Reshaping a nanobody against a DNA repair methyltransferase

The target was methylated-DNA--[protein]-cysteine S-methyltransferase, which repairs DNA by transferring a stray methyl group onto its own cysteine.

Target sequence: MSDVPEGTPFQMAVWAELLRIPRGEVRTYTQIAAAIGRPNATRAVANACGANPDAPRVPCHRVVRSDGGLGGYSGPGGIATKRRMLREEGADID

Starting nanobody: QVQLVESGGGLVQAEGSLRLSCLVSGDIFRYAILGWYRQAPGKQREFVARIFDSGSTRYADSVRGRFTISKDNSKKTLYLQMGSLQPEDTAVYYCRLEFTGSYWGQGTQVTVSS

This is the structural model for those sequences.
């Protein structure tokens, strides 16, 4: 059983999906929205990623915009940290 | 169940061109991040190109400007147009699909003669 942090049902659905993203891979916010059955909720997915209480165990840094842009990262060091973590994981985002 | 089948590989002279195709079975094609990877003998598999679900693309430095990744959602087919081919491009080329999981094709051989 994945250890999903407590939150709203929507947040928990997003975080559960994040936990399925292997090291070295990325998903887009649009893919996460589609995967949880809410394809029109891309902005809400991004907000839920930002509210993640357990980064990087719940790997919100592995979610990017549908154009490959990094978006944001609410953890220490911001987007620079997200870029570094993805490179260290071999995610091939260049 | 998702299956990926590459085609279009072959022998080509240096400076030549080749177009690879990857036919994908399954309904998730349009949502997927799709990509090409290659593996030369004795080397690790390496990233070549990626196309996001929006259509935005990324390329490895070694192929930027020479290769073009594209897709056709209606045909569920991923393409790699390879131009200005060099002997160092010789490898088995694999297509990859990423969505809720990661799936790989069996590969197609590209051999570039000098």
């Amino acid at each position: 059983m994945s250890d999903v942090p407590e939150g709203t049902p929507f947040q928990m659905a997003v975080w559960a999906e994040l936990l399925r993203i292997p090291r070295g891979e990325v998903r887009t916010y649009t893919q996460i929205a589609a995967a949880i059955g809410r394809p029109n909720a891309t902005r809400a997915v991004a907000n839920a990623c930002g509210a993640n209480p357990d980064a990087p165990r719940v790997p919100c840094h592995r979610v990017v915009r549908s154009d490959g842009g990094l978006g944001g990262y609410s953890g220490p060091g911001g987007i620079a940290t997200k870029r570094r973590m993805l490179r260290e994981e071999g995610a091939d985002i260049d | 169940q998702v299956q990926l089948v590459e085609s279009g590989g072959g022998l080509v002279q240096a400076e030549g061109s080749l177009r690879l195709s990857c036919l994908v079975s399954g309904d998730i094609f349009r949502y997927a991040i799709l990509g090409w990877y290659r593996q030369a003998p004795g080397k690790q598999r390496e990233f070549v190109a990626r196309i996001f679900d929006s259509g935005s693309t990324r390329y490895a430095d070694s192929v930027r400007g020479r290769f073009t990744i594209s897709k056709d959602n209606s045909k569920k087919t991923l393409y790699l147009q390879m131009g200005s081919l060099q002997p160092e491009d010789t490898a088995v080329y694999y297509c990859r699909l990423e969505f809720t999981g990661s799936y790989w094709g069996q590969g197609t051989q590209v051999t570039v003669s000098s």

The target's site combined a stretch from Glu25 to Ala34, running from loop into helix, with loops around Asp67 and Asp92. It was largely polar and rich in acidic side chains. Residues are numbered sequentially along each chain, without an antibody numbering scheme.

All structures and binding effects here were computed, not measured. A script made each candidate by substituting nanobody residues in the parent, the best design so far, which stayed in place unless a candidate beat it.

With Ser54 to Arg and Tyr59 to Phe, the predicted bond with the target was weaker than the parent's. In the binder's CDR2 loop, Ser54 had hydrogen-bonded to the backbone of the target's Ser66, while Tyr59 had no lasting contact. The candidate could not be placed reliably, so crowding by arginine was only a possible cause.

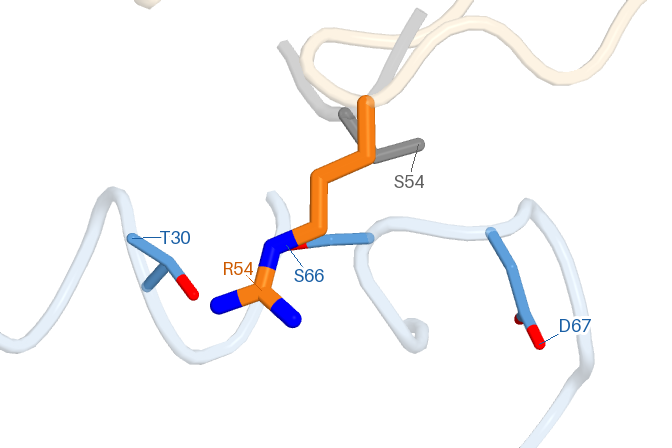
Ser54 to Arg near Thr30, Ser66 and Asp67, with the old side chain gray, the new one orange and target residues blue. Dashes in these pictures mark polar contacts in a single prediction; a bond that most other predictions lack is treated as absent in the text.

The candidate carrying Tyr31 to Val and Asp53 to Leu was predicted to bind less strongly. Tyr31, in CDR1, had rested on the target's Ala34, and Asp53 had hydrogen-bonded to its Thr28. No dependable pose emerged, but leucine's side chain cannot form such a bond.

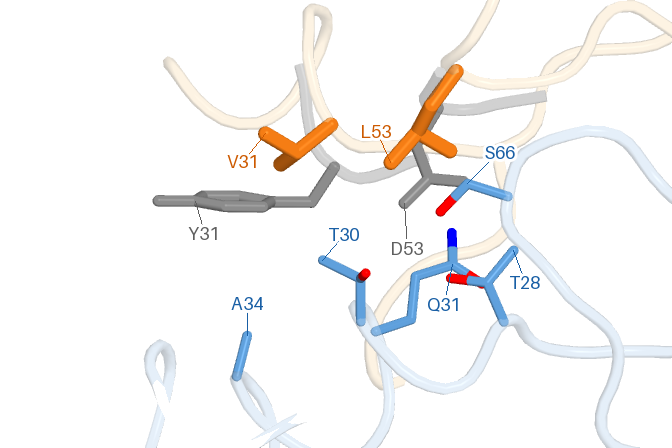
Asp53 to Leu and Tyr31 to Val, with the target's Thr28, Gln31, Ala34 and Ser66.

When Tyr59 to Leu and Ser102 to Gln went in, predicted affinity fell. Ser102, in CDR3, had only grazed the target's Glu25, and Tyr59 held nothing steadily. With the new pose uncertain, the contacts offered no explanation.

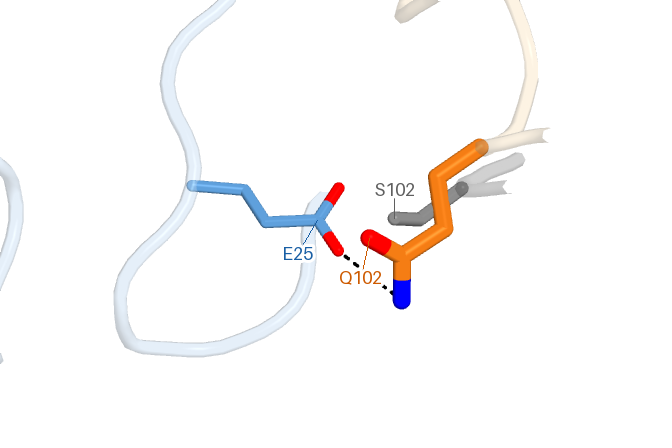
Ser102 to Gln beside the target's Glu25.

Ser54 to Asp with Thr100 to Ser gave a weaker modelled bond. Thr100 had been marginal to the interface, whereas Ser54 lay against the target's Asp67. An aspartate there might have been repelled, though no reliable pose was available to show it.

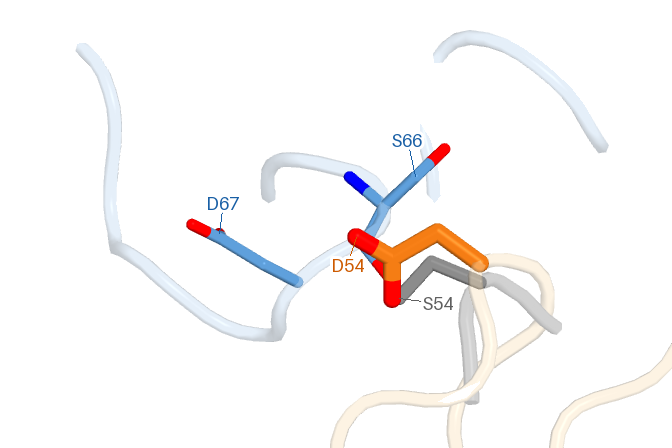
Ser54 to Asp near the target's Ser66 and Asp67.

The candidate with Phe52 to Asn and Phe99 to Glu was expected to bind less tightly. Phe52 had covered the target's Asp67 and Gly68, and Phe99 its Gln31. The binding position became unclear, perhaps because both broad rings had given way to smaller polar groups.

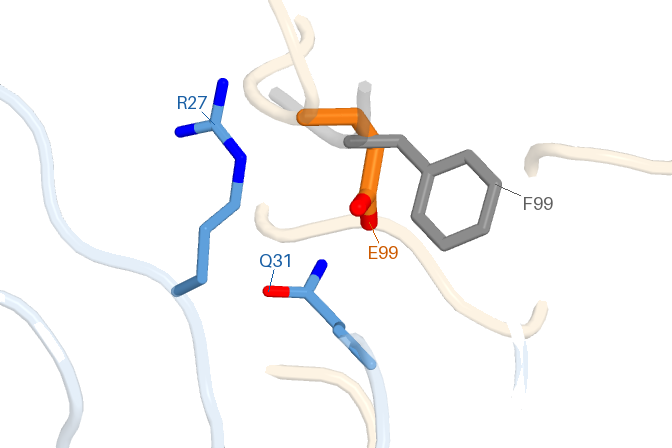
Phe99 to Glu, overlaid on the parent's pose, with the target's Arg27 and Gln31.

Introducing Asp53 to Asn and Phe99 to Met lowered predicted affinity. Asparagine kept the shape of the target Thr28's partner but dropped its charge, and methionine replaced a flat ring with a flexible chain. Without a trustworthy pose, neither could be singled out.

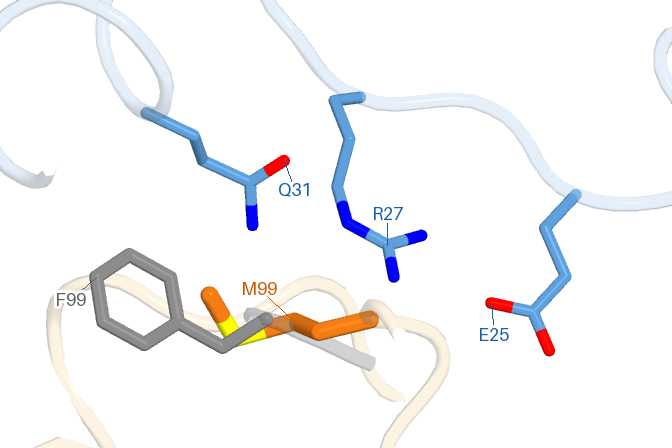
Phe99 to Met, overlaid on the parent's pose, near the target's Glu25, Arg27 and Gln31.

With Asp53 to Asn and Ser102 to Tyr, the computed bond was weaker, and the pose was again unresolved. The repeated asparagine suggested that the charge near the target's Thr28 mattered, although a bulky tyrosine beside its Glu25 could also have hurt.

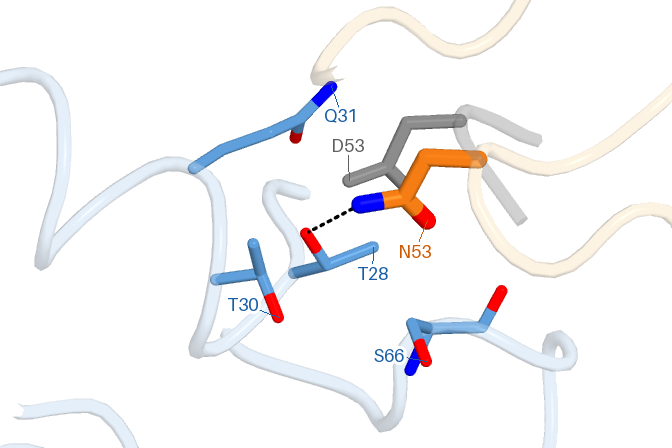
Asp53 to Asn among the target's Thr28, Thr30, Gln31 and Ser66.

The candidate bearing Gly101 to Pro and Ser102 to Thr was predicted to bind more strongly, and it became the parent. Thr102 hydrogen-bonded to the target's Glu25, which serine had only brushed. Pro101, like glycine, scarcely reached the target's Arg27, while Tyr31 gained contact with its Thr30. Proline and branched threonine both restrict motion, so they may have steadied CDR3.

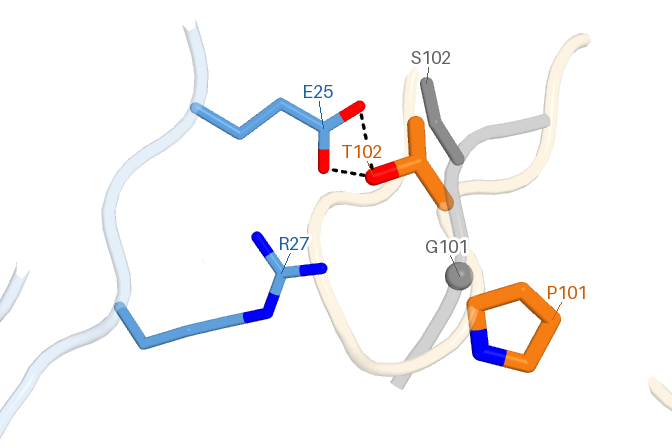
Ser102 to Thr and Gly101 to Pro, with the target's Glu25 and Arg27.

Putting in Asp53 to Glu and Thr100 to Ser reduced predicted affinity. In the new parent, Asp53 hydrogen-bonded to the target's Thr28 and Ser66; the longer glutamate lost those bonds and lay against Thr30 instead. Ser100 kept threonine's bond to the target's Glu17 but lost its contacts with Arg27 and Arg20. Charge alone seemed insufficient at position 53.

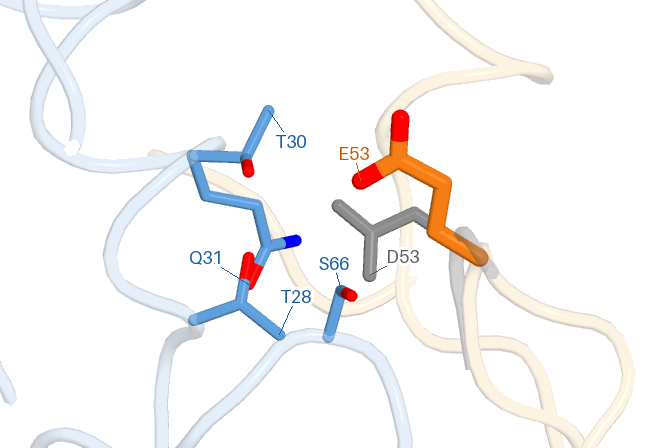
Asp53 to Glu, with the target's Thr28, Thr30, Gln31 and Ser66.

With Tyr31 to Arg and Asp53 to His, the modelled bond was far weaker, and no convincing pose was found. Tyr31 had leaned on the target's Thr30 and Ala34, an uncharged patch with little to offer arginine. Histidine was probably a poor fit for aspartate's place between the target's Thr28 and Ser66.

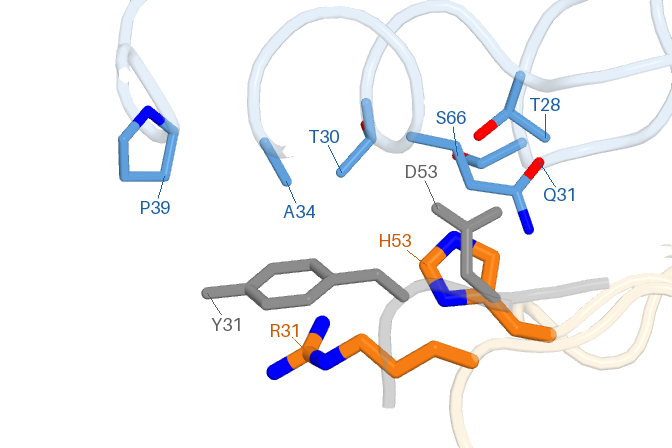
Asp53 to His and Tyr31 to Arg near the target's Thr28, Thr30, Ala34 and Ser66.

The candidate with Ser54 to Ala and Glu98 to Thr was expected to bind more tightly and was carried forward. Ala54 kept the backbone-to-backbone bond with the target's Ser66, so serine's hydroxyl looked dispensable. Thr98 retained the backbone bond to the target's Gln31 and settled against its Arg27, and Ser56 gained a bond to its Asp67 backbone. Shedding a negative charge near the target's Glu25 may also have helped.

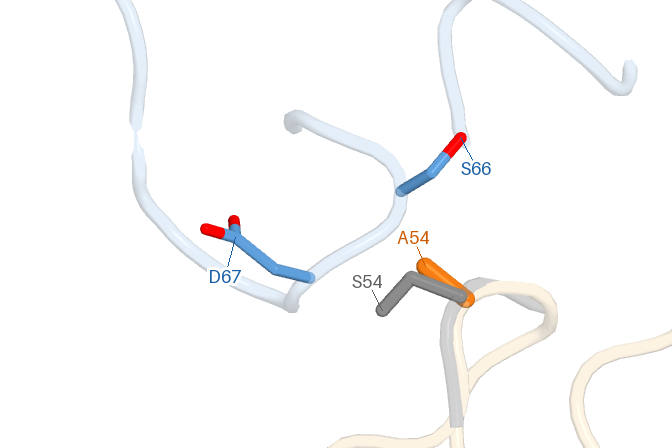
Ser54 to Ala beside the target's Ser66 and Asp67.

When Tyr31 to His and Phe99 to Tyr were introduced, computed affinity dropped. Backbone bonds to the target's Gln31 and Arg27 survived, but both positions lost touch with its Ala34, and position 99 with Ala35 too. The more polar rings may have suited those methyl groups less well.

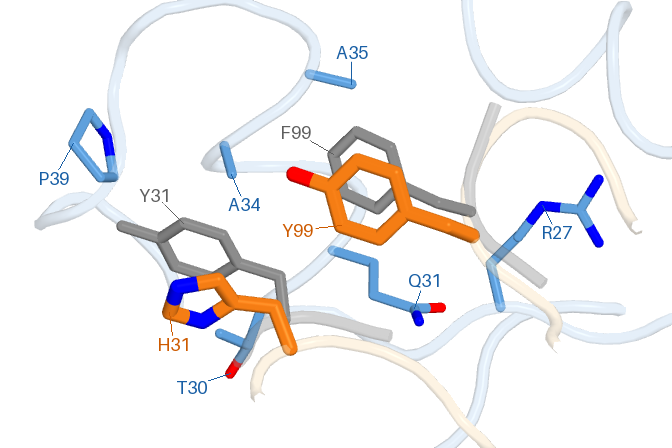
Phe99 to Tyr and Tyr31 to His, with the target's Arg27, Gln31, Ala34 and Ala35.

Phe52 to Arg with Ala54 to Gln left the predicted bond much weaker. Both original residues had fitted against the target's loop from Ser66 to Gly68. The pose became too uncertain to read, but long side chains may have crowded that loop, even with its Asp67 available to attract arginine.

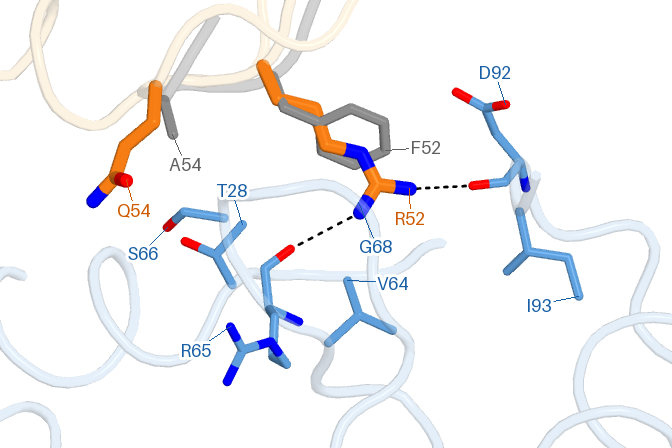
Phe52 to Arg and Ala54 to Gln near the target's Ser66, Gly68 and Asp92.

The candidate carrying Tyr31 to Leu and Arg50 to Lys was predicted to bind more strongly and took over as parent. Lys50 lacked arginine's salt bridge to the target's Asp92 but bonded to the backbones of both Ala91 and Asp92, whose carbonyls suit an amino group. Leu31 kept the backbone bond to the target's Gln31 and lost contact with Ala34, while Asp53 let go of its Thr28. These mixed changes did not clearly explain the gain.

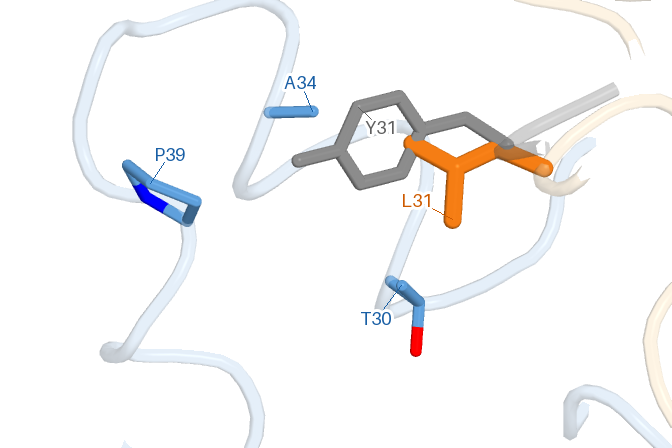
Tyr31 to Leu near the target's Thr30, Ala34 and Pro39.

Adding Ser56 to Pro and Phe99 to Tyr sent predicted affinity sharply down. Pro56 still touched the target's Asp67 but, with no hydrogen to donate, lost the bond to its backbone. Tyr99 preserved phenylalanine's contacts, so proline was the likelier cause, although tyrosine had appeared in a losing pair before.

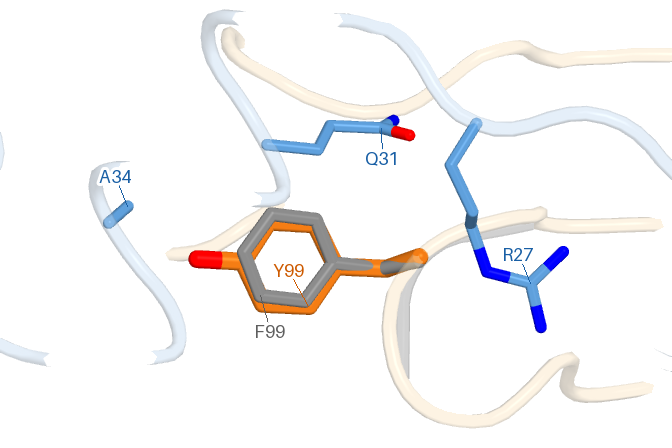
Phe99 to Tyr, with the target's Arg27, Gln31 and Ala34.

With Leu31 to Tyr and Asp53 to Ser, the computed bond was far weaker. Tyrosine regained the target's Thr30 and Ala34, but short Ser53 lost the hydrogen bond to its Ser66. Arg58 also slipped off the target's Ile93. Since earlier parents had carried Tyr31, suspicion fell mainly on losing aspartate.

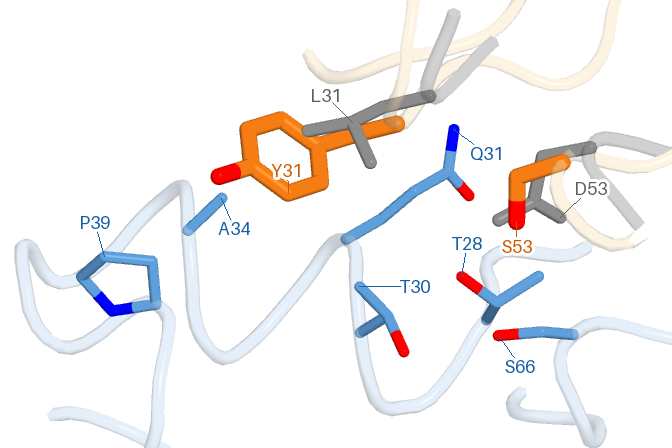
Leu31 to Tyr and Asp53 to Ser near the target's Thr28, Thr30, Ala34 and Ser66.

The candidate with Phe52 to Tyr and Arg96 to Glu was expected to bind much less tightly. Tyr52 covered the target's Asp67 and Gly68 as phenylalanine had. Glu96, however, lost arginine's salt bridge to the target's Glu25 and found no stable partner. Facing one acid with another was the probable problem.

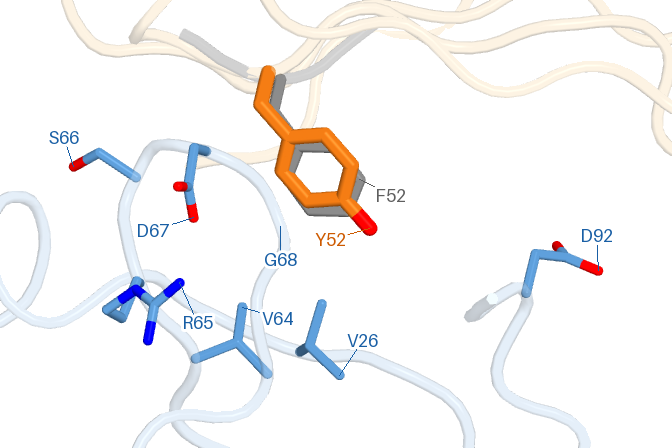
Phe52 to Tyr near the target's Ser66, Asp67, Gly68 and Asp92.

When Phe52 to Tyr came with Ala54 to Gly, predicted affinity rose, making this the new parent. Tyr52 held the same contacts, and Gly54 gave up packing but kept the backbone bond to the target's Ser66. Asp53 regained the target's Thr28, and framework Tyr37 bonded to its Asp92. Both gains had also appeared in the previous candidate, so they could not explain the result alone. The contrast did point more firmly to Glu96 as that candidate's liability.

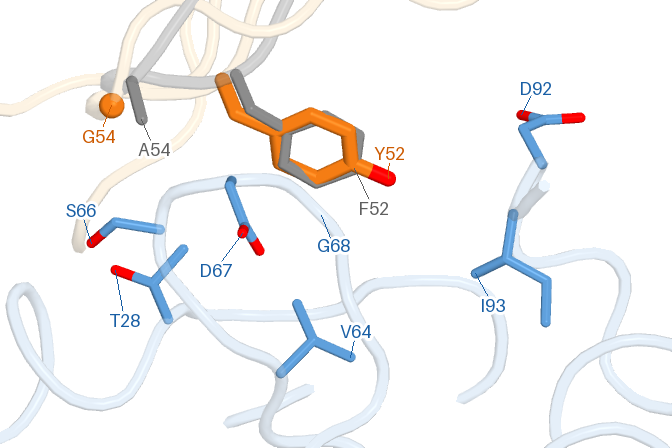
Phe52 to Tyr and Ala54 to Gly, with the target's Thr28, Ser66, Asp67 and Gly68.

Arg58 to Val with Thr102 to Lys produced a far weaker modelled bond. Val58 still touched the target's Ile93 and Asp94 but lost arginine's hydrogen bonds to the backbones of Asp92 and Ile93. Tyr37 lost the target's Asp92 as well. Lys102 formed a salt bridge with the target's Glu25, which apparently could not compensate.

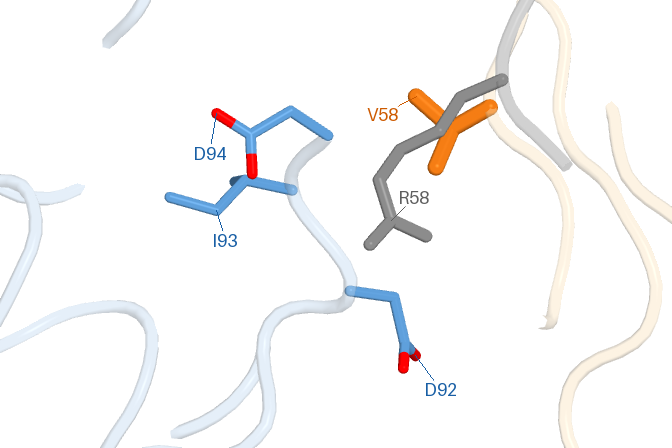
Arg58 to Val beside the target's Asp92, Ile93 and Asp94.

The best design overall carried Leu31, Lys50, Tyr52, Gly54, Thr98, Pro101 and Thr102. It was predicted to bind far more strongly than the starting nanobody, with a confidently modelled interface.

Final nanobody: QVQLVESGGGLVQAEGSLRLSCLVSGDIFRLAILGWYRQAPGKQREFVAKIYDGGSTRYADSVRGRFTISKDNSKKTLYLQMGSLQPEDTAVYYCRLTFTPTYWGQGTQVTVSS

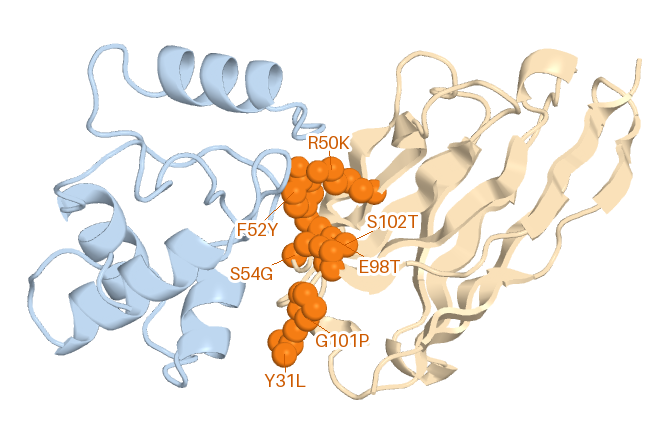
The final complex, with the target pale blue, the binder pale orange and side chains that differ from the start as orange spheres.

Substitutions always came in pairs, so preferences at single positions remain inferences. The predictions favored positive, hydrogen-donating side chains facing the target's acidic patches: Arg96 with Thr102 at its Glu25, and Lys50 with Arg58 along the backbone around its Asp92, supported by framework Tyr37 and Phe47. Against the target's Thr28 and its Ser66 loop, they favored an aromatic ring at binder position 52, aspartate at 53, a tiny residue at 54 and a hydrogen-bond donor at 56. Around the target's Arg27 and Gln31, they favored Leu31, Ile33, neutral Thr98 and Phe99, with much of the hydrogen bonding coming from the binder's backbone.

The changes to avoid, by the same predictions, were replacing Asp53 or Phe99, enlarging position 54, putting proline at 56, reversing the charge at 96 and trading Arg58 for a short nonpolar side chain.